Biochemist: The target is a bacterial WYL domain-containing protein.

Target sequence: MSFNEARQYVGMECTVAWRDRRGDVQERKLFISDVSFVPLYGICLITDYMEIRLDRVVSIRTADEMAQPTAA

Starting minibinder: PSREELLEDLVERGLEWAEENGIELEPRRPLRLPRSIYDEVAREHGVDPDEDEELQFEFQELIKEIAKERAAQ

This is the structural model for those sequences.
């Protein structure tokens, strides 16, 4: 996911899917507070629980997108 | 080793570190406790921080609750 795309979710509570270091996809509802550089990790989503490397993010969906993920 | 005692120690160290560094707890941001401190406390309680990924979520949940309580005062 690109930096510019991810920044559009700042200030939103989203369901974020990401690949952990084992390769397993994790999914949690997280509040996205920022997208910024974290030393030693690179560009990350900054959330209320953790910092997630942007290159491991699979998807970000807002509450509206979770209810209607494909509007057609 | 008690999970509750581990979390209490992590929270205590996290709050001490935050105060020493002038960091105000925020409900919407994780407390960036240095990895060396986090690892030290976990290993003192017999937990491998690289194998126990849920510990980070449990720790930050407690910090989030403290931050909410402080904001409500």
């Amino acid at each position: 996911m690109s930096f510019n795309e991810a920044r559009q979710y700042v200030g939103m509570e989203c369901t974020v899917a990401w690949r952990d270091r084992r390769g397993d996809v994790q999914e949690r509802k997280l509040f996205i507070s920022d997208v910024s550089f974290v030393p030693l990790y690179g560009i990350c989503l900054i959330t209320d629980y953790m910092e997630i490397r942007l290159d491991r993010v699979v998807s970000i969906r807002t509450a509206d997108e979770m209810a209607q993920p494909t509007a057609a | 080793p008690s999970r509750e005692e581990l979390l209490e120690d992590l929270v205590e160290r996290g709050l001490e570190w935050a105060e020493e560094n002038g960091i105000e707890l925020e409900p919407r941001r994780p407390l960036r406790l240095p990895r060396s401190i986090y690892d030290e406390v976990a290993r003192e309680h017999g937990v491998d921080p690289d194998e126990d990924e849920e510990l980070q979520f449990e720790f930050q949940e407690l910090i989030k609750e403290i931050a909410k309580e402080r904001a409500a005062q």

Structural biologist: Every structure and binding outcome here is a computed prediction, not a measurement.

Biochemist: Binder loop residue Pro30 rests against target Tyr49 and Met50. How does p.Pro30Tyr alter recognition of the target?

Structural biologist: Predicted recognition improves, making this the running best. Tyr30 keeps those partners, reaches target Ile46 and Glu51, hydrogen-bonds to the latter, and pairs backbones with target Thr47. Replacing proline frees a backbone NH and adds bulk, which probably helps the loop fit.

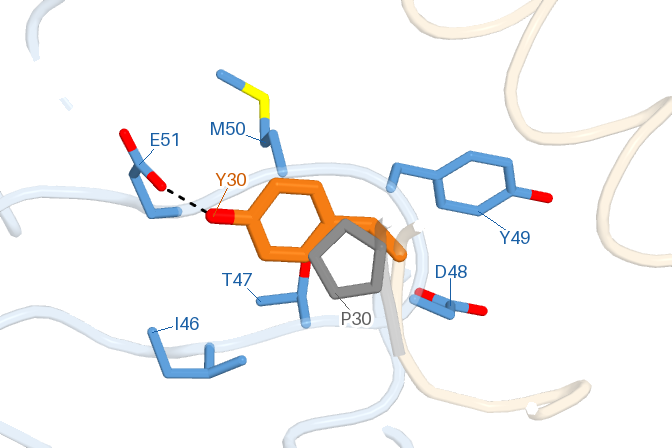
Binder p.Pro30Tyr, old side chain gray and new orange, with target Ile46 through Glu51 in blue. Each close-up shows one of several predicted models, with close polar atoms joined by dashes; some don't hold up in repeat predictions, and the text doesn't count them.

Biochemist: In binder helix 3, Gln56 and Lys64 hydrogen-bond to target Tyr49, and Lys64 salt-bridges target Asp48. Would p.Gln56Glu/p.Lys64Arg bind any differently from the running best?

Structural biologist: Yes, far more weakly in the prediction, with no reliable placement on the target. Neither substitution can be singled out.

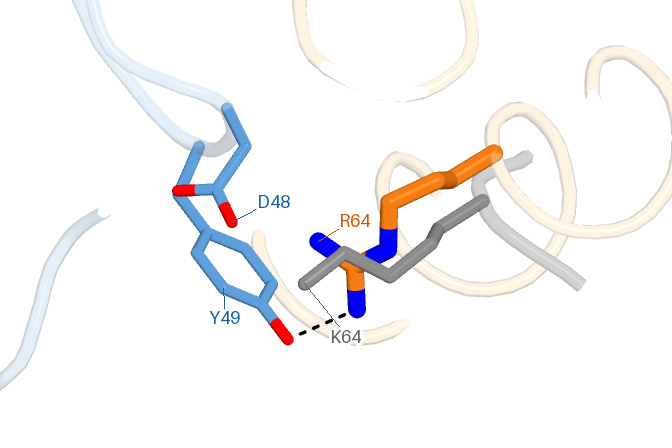
Binder p.Lys64Arg with target Asp48 and Tyr49.

Biochemist: Binder loop residue Arg29 salt-bridges target Asp34 and touches Ile46, while Glu61 in helix 3 hydrogen-bonds to target Tyr49. True or false: p.Arg29Lys/p.Glu61Phe would outperform the running best.

Structural biologist: False, it is predicted to underperform badly, with no dependable complex. Phenylalanine cannot make that hydrogen bond, though the shorter lysine may also matter.

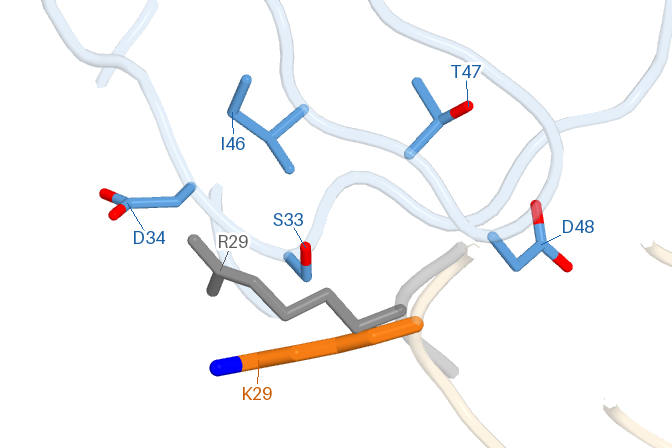
Binder p.Arg29Lys, overlaid on the earlier pose, with target Asp34 and Ile46.

Biochemist: In the binder's loops, Arg28 touches target Phe31, Arg29 pairs with target Asp34, and Asp50 with target Arg21. If we make p.Arg28Lys/p.Arg29Met/p.Asp50Asn, do we lose affinity?

Structural biologist: Yes, predicted affinity falls sharply, and the binder's position becomes uncertain. Neutralising salt-bridging side chains is a plausible cause.

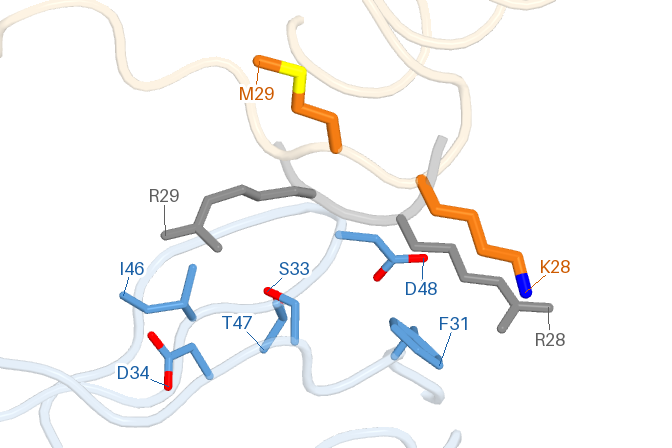
Binder p.Arg28Lys/p.Arg29Met with target Phe31, Asp34 and Ile46.

Biochemist: Glu53 in binder helix 3 sits near target Asp20, another negative charge. What happens to binding with p.Glu53Trp?

Structural biologist: It is predicted to drop steeply, with no convincing arrangement. Removing a repulsion ought to help, so the contacts don't explain this.

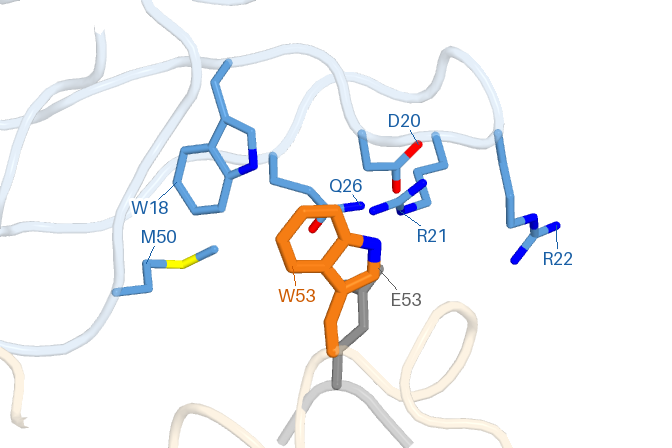
Binder p.Glu53Trp with target Trp18, Asp20 and Met50.

Biochemist: Binder Tyr30 lies along target Ile46 and Tyr49 through Glu51. Binder Phe57 touches target Trp18, Arg28, Tyr49 and Met50, and binder Glu61 bonds to that tyrosine. How does p.Tyr30Met/p.Phe57Tyr/p.Glu61Ala alter recognition?

Structural biologist: Modelled recognition worsens greatly, leaving no trustworthy structure. All three positions surround target Tyr49, so disturbing them together may be too much.

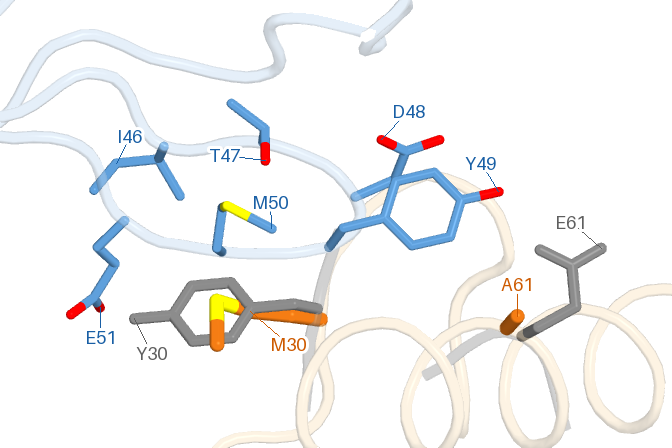
Binder p.Tyr30Met/p.Glu61Ala with target Ile46 through Glu51.

Biochemist: Gln60 in binder helix 3 leans on target Tyr49. Would p.Gln60Asn bind any differently?

Structural biologist: Yes, more weakly, by prediction. The shorter Asn60 keeps the contact and adds a hydrogen bond to that tyrosine's backbone, so the loss has no evident cause.

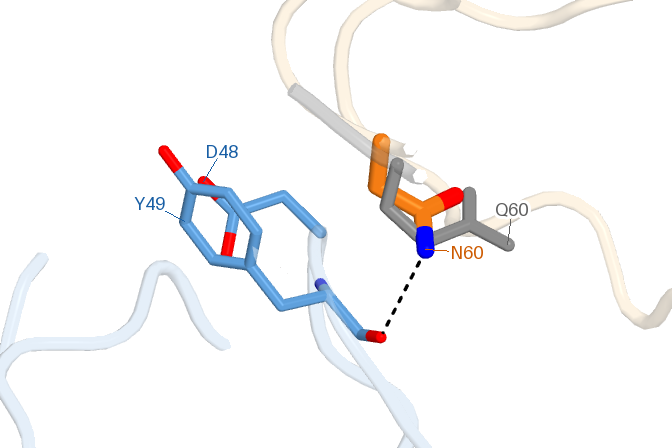
Binder p.Gln60Asn with target Asp48 and Tyr49.

Biochemist: Binder Phe57 nestles among target Trp18, Arg28, Tyr49 and Met50. True or false: p.Phe57Tyr alone would outperform the running best.

Structural biologist: False, it is expected to underperform. Tyr57 loses target Trp18 while keeping the others, and leaving that aromatic surface less covered may be the cost.

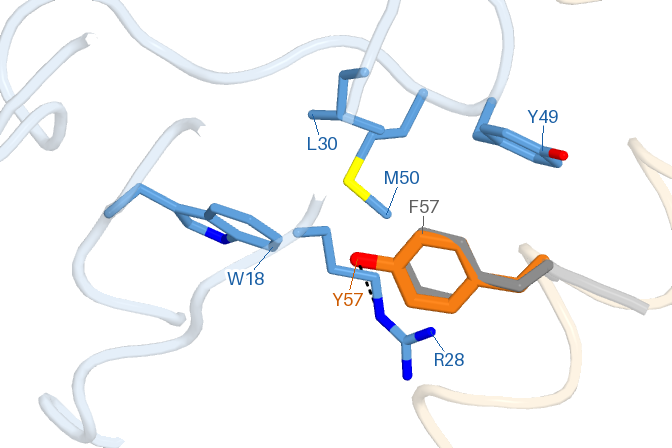
Binder p.Phe57Tyr with target Trp18, Arg28, Tyr49 and Met50.

Biochemist: Binder Glu61 both touches and hydrogen-bonds to target Tyr49. If we make p.Glu61Trp, do we lose affinity?

Structural biologist: Yes, computed affinity falls. Trp61 keeps the packing without the bond, and binder Arg28 and Arg29 let go of target Phe31, Asp34 and Ile46. Those losses probably outweigh new packing elsewhere.

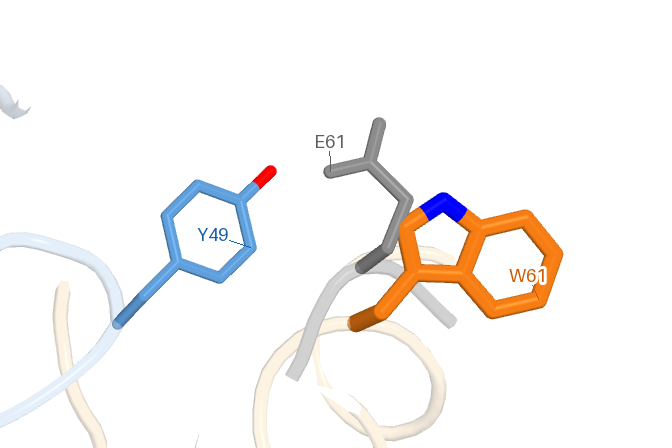
Binder p.Glu61Trp with target Tyr49.

Biochemist: Binder Tyr30 bonds to target Thr47 and Glu51 and, like binder Gln60, touches target Tyr49. What happens to binding with p.Tyr30Met/p.Gln60Asn?

Structural biologist: It is predicted to go up, and this becomes the running best. Met30 lies along target Thr47 through Glu51, now pairing backbones with Asp48, while binder Asn60 bonds to the target Tyr49 backbone. Binder Arg32 and Arg35 also gain contacts. Since Asn60 alone does worse, flexible methionine may let the loop settle in a way that suits it.

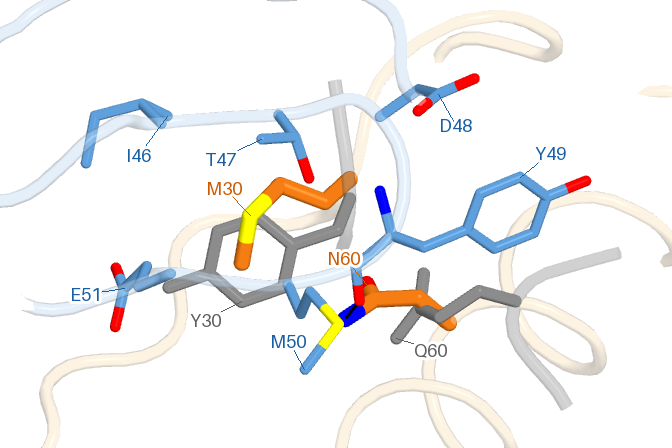
Binder p.Tyr30Met/p.Gln60Asn with target Ile46 through Glu51.

Biochemist: Arg35 in binder helix 2 now engages target Val38, Tyr41 and Glu51. Binder Glu53 meets target Trp18, Asp20 and Arg56, and binder Phe57 meets target Arg28 and Tyr49. How does p.Arg35Lys/p.Glu53Gln/p.Phe57Val alter recognition?

Structural biologist: Predicted recognition worsens greatly. Val57 keeps its partners, but Lys35 holds nothing steadily and Gln53 only grazes target Asp20 and Arg21. Lost salt bridges to target Glu51 and Arg56 may contribute.

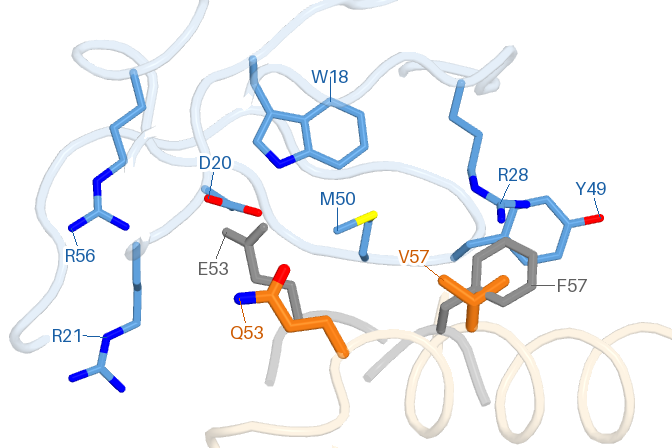
Binder p.Glu53Gln/p.Phe57Val with target Trp18, Asp20, Arg28, Tyr49 and Arg56.

Biochemist: Binder loop residue Glu26 has no lasting target contact. Would p.Glu26Met bind any differently?

Structural biologist: Yes, more weakly in the model. Met26 makes no lasting contact either, so the interface offers no explanation.

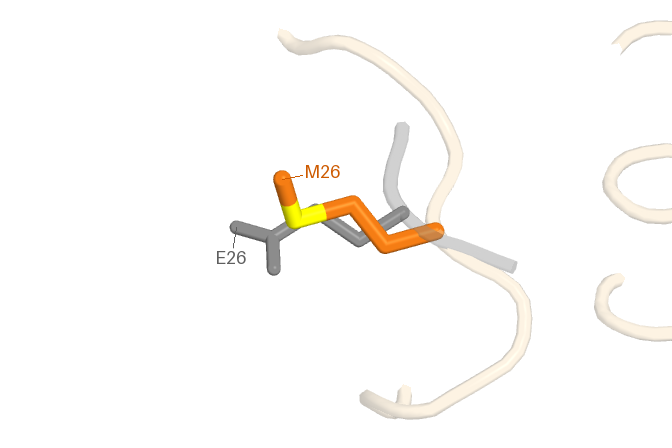
Binder p.Glu26Met, with no target residue near enough to draw.

Biochemist: Binder Arg35 lies against target Val38, hydrogen-bonds to target Tyr41 and salt-bridges target Glu51. True or false: p.Arg35Leu would outperform the running best.

Structural biologist: False, it is predicted to fall far short, with no credible docking. Leucine offers neither charge nor side-chain hydrogen bonds, which this site probably needs.

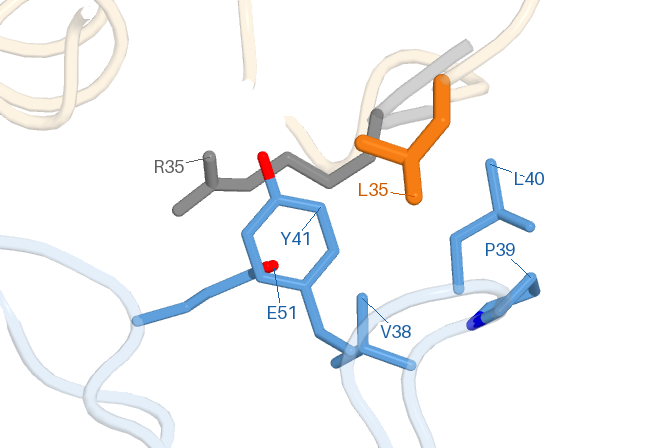
Binder p.Arg35Leu with target Val38, Tyr41 and Glu51.

Biochemist: Binder loop residue Arg32 contacts target Ser36, Ile46 and Glu51, while binder Gln56 contacts target Met50 and Glu51. If we make p.Arg32Val/p.Gln56Phe, do we lose affinity?

Structural biologist: Yes, expected affinity plunges, and the complex is unresolved. These nonpolar replacements cannot supply the salt bridge and hydrogen bonds to target Glu51, a likely reason.

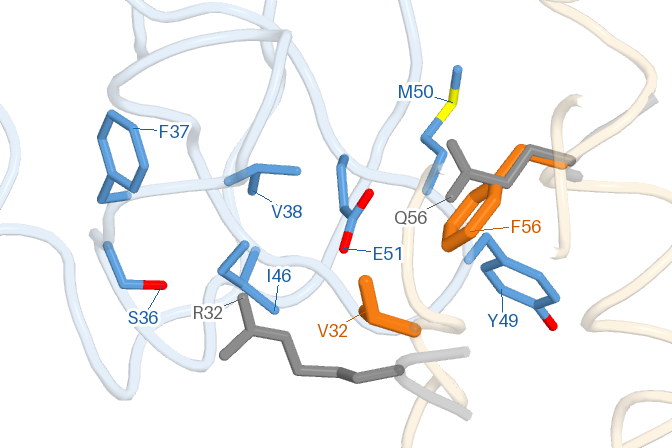
Binder p.Arg32Val/p.Gln56Phe, overlaid on the earlier pose, with target Ser36, Ile46, Met50 and Glu51.

Biochemist: Binder Arg28 just brushes target Asp48, whereas binder Arg35 holds target Val38, Tyr41 and Glu51. What happens to binding with p.Arg28Glu/p.Arg35Val?

Structural biologist: Predicted binding goes far down, without a reliable placement. Losing Arg35 could suffice, though a new negative charge near target Asp48 may add to it.

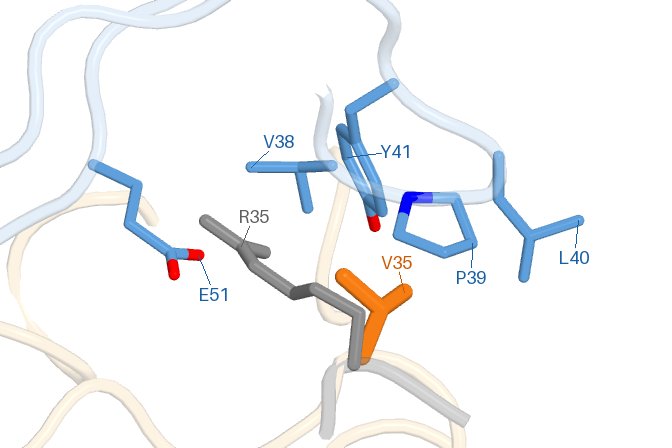
Binder p.Arg35Val, overlaid on the earlier pose, with target Val38, Tyr41 and Glu51.

Biochemist: With binder Arg35 again holding target Val38, Tyr41 and Glu51, how does p.Arg35Met alter recognition?

Structural biologist: Computed recognition worsens severely, and no clear binding mode emerges. A long, flexible chain seems insufficient. Together with the leucine and lysine variants, this suggests the site needs arginine's flat, charged guanidinium group.

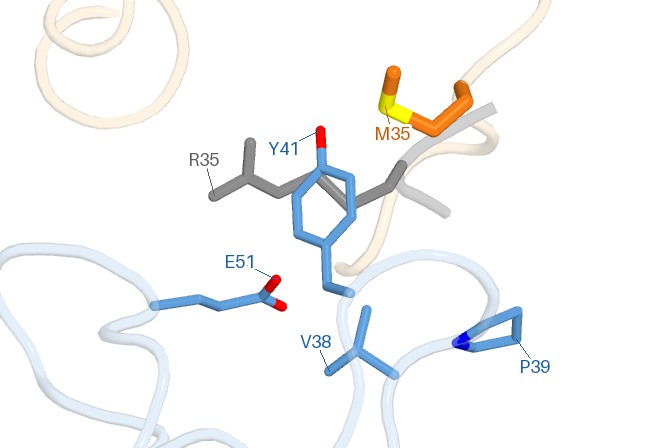
Binder p.Arg35Met with target Val38, Tyr41 and Glu51.

Biochemist: Binder Arg29 skims target Asp48, binder Gln56 touches target Met50 and bonds to Glu51, and binder Lys64 rests on target Tyr49. Would p.Arg29Met/p.Gln56Ala/p.Lys64Asn bind any differently?

Structural biologist: Yes, far more weakly by prediction, with no dependable structure. Alanine removes the Gln56 hydrogen bonds, but the other substitutions may share the blame.

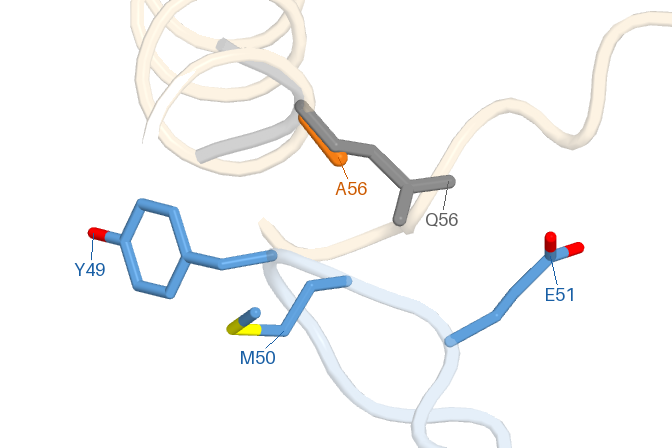
Binder p.Gln56Ala, overlaid on the earlier pose, with target Tyr49, Met50 and Glu51.

Biochemist: Glu44 in binder helix 2 has no stable target partner. Binder Glu53 bonds to target Trp18 and Arg56 beside Asp20, and binder Phe57 touches target Arg28 and Tyr49. True or false: p.Glu44Ala/p.Glu53Trp/p.Phe57Tyr would outperform the running best.

Structural biologist: True, it is predicted to, and it becomes the running best. Trp53 spreads over target Trp18, Gln26, Arg28 and Met50. Binder Tyr57 keeps its partners, and Ala44 has none. Covering that partly nonpolar patch and removing a charge beside target Asp20 may repay lost salt bridges. Yet Trp53 and Tyr57 each hurt alone in the earlier design, so any benefit seems to depend on the accompanying substitutions.

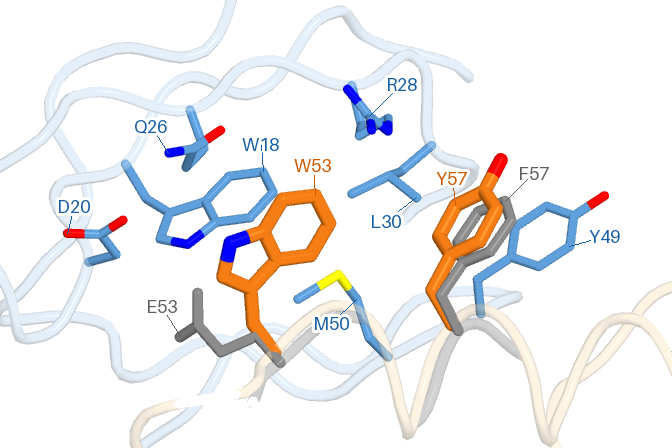
Binder p.Glu53Trp/p.Phe57Tyr with target Trp18, Gln26, Arg28, Tyr49 and Met50.

Biochemist: Binder Trp53 covers that patch, and binder Asn60 bonds to the target Tyr49 backbone. If we make p.Trp53Glu/p.Asn60Gln, do we lose affinity?

Structural biologist: Yes, predicted affinity falls steeply, leaving no convincing complex. Both substitutions restore starting residues, suggesting that this interface now relies on Trp53, Asn60 or both.

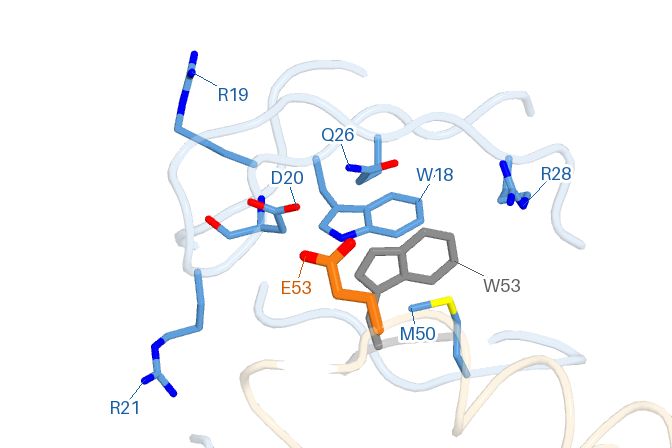
Binder p.Trp53Glu, overlaid on the earlier pose, with target Trp18, Asp20, Arg28 and Met50.

Biochemist: Which design is best overall?

Structural biologist: The one carrying p.Pro30Met/p.Glu44Ala/p.Glu53Trp/p.Phe57Tyr/p.Gln60Asn. It is predicted to bind far better than the start, with a confidently modelled interface.

Final sequence: PSREELLEDLVERGLEWAEENGIELEPRRMLRLPRSIYDEVARAHGVDPDEDWELQYEFNELIKEIAKERAAQ

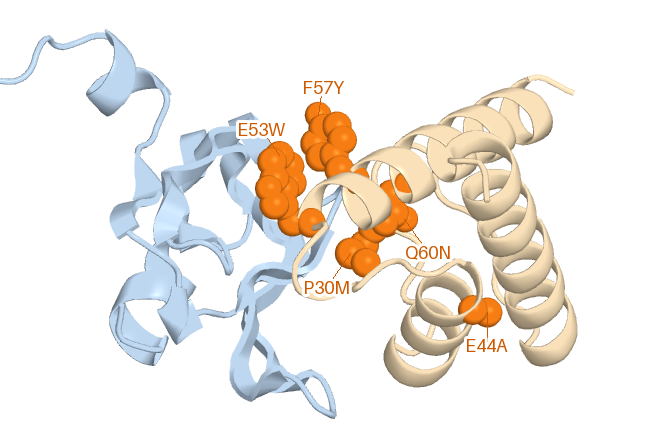
The final complex, target pale blue and binder pale orange, with side chains that differ from the start as orange spheres.

Biochemist: So what does this target want from a binder?

Structural biologist: The predictions favor enclosing target Thr47 through Glu51, especially Tyr49. On the binder, that means a sizeable residue able to pair backbones at position 30, an aromatic at 57, and polar Gln56, Asn60, Glu61 and Lys64. They particularly favor arginine at binder position 35, against target Tyr41 and Glu51. Binder Arg32 also pairs with that glutamate, and binder Asp50 with target Arg21 and Arg56, though neither is varied alone.

They favor combinations too: binder Asn60 with Met30, and Trp53 over target Trp18 and Met50 alongside the other final substitutions. They disfavor replacing binder Arg35, putting a bulky aromatic at 61, or stripping the polar partners from target Glu51.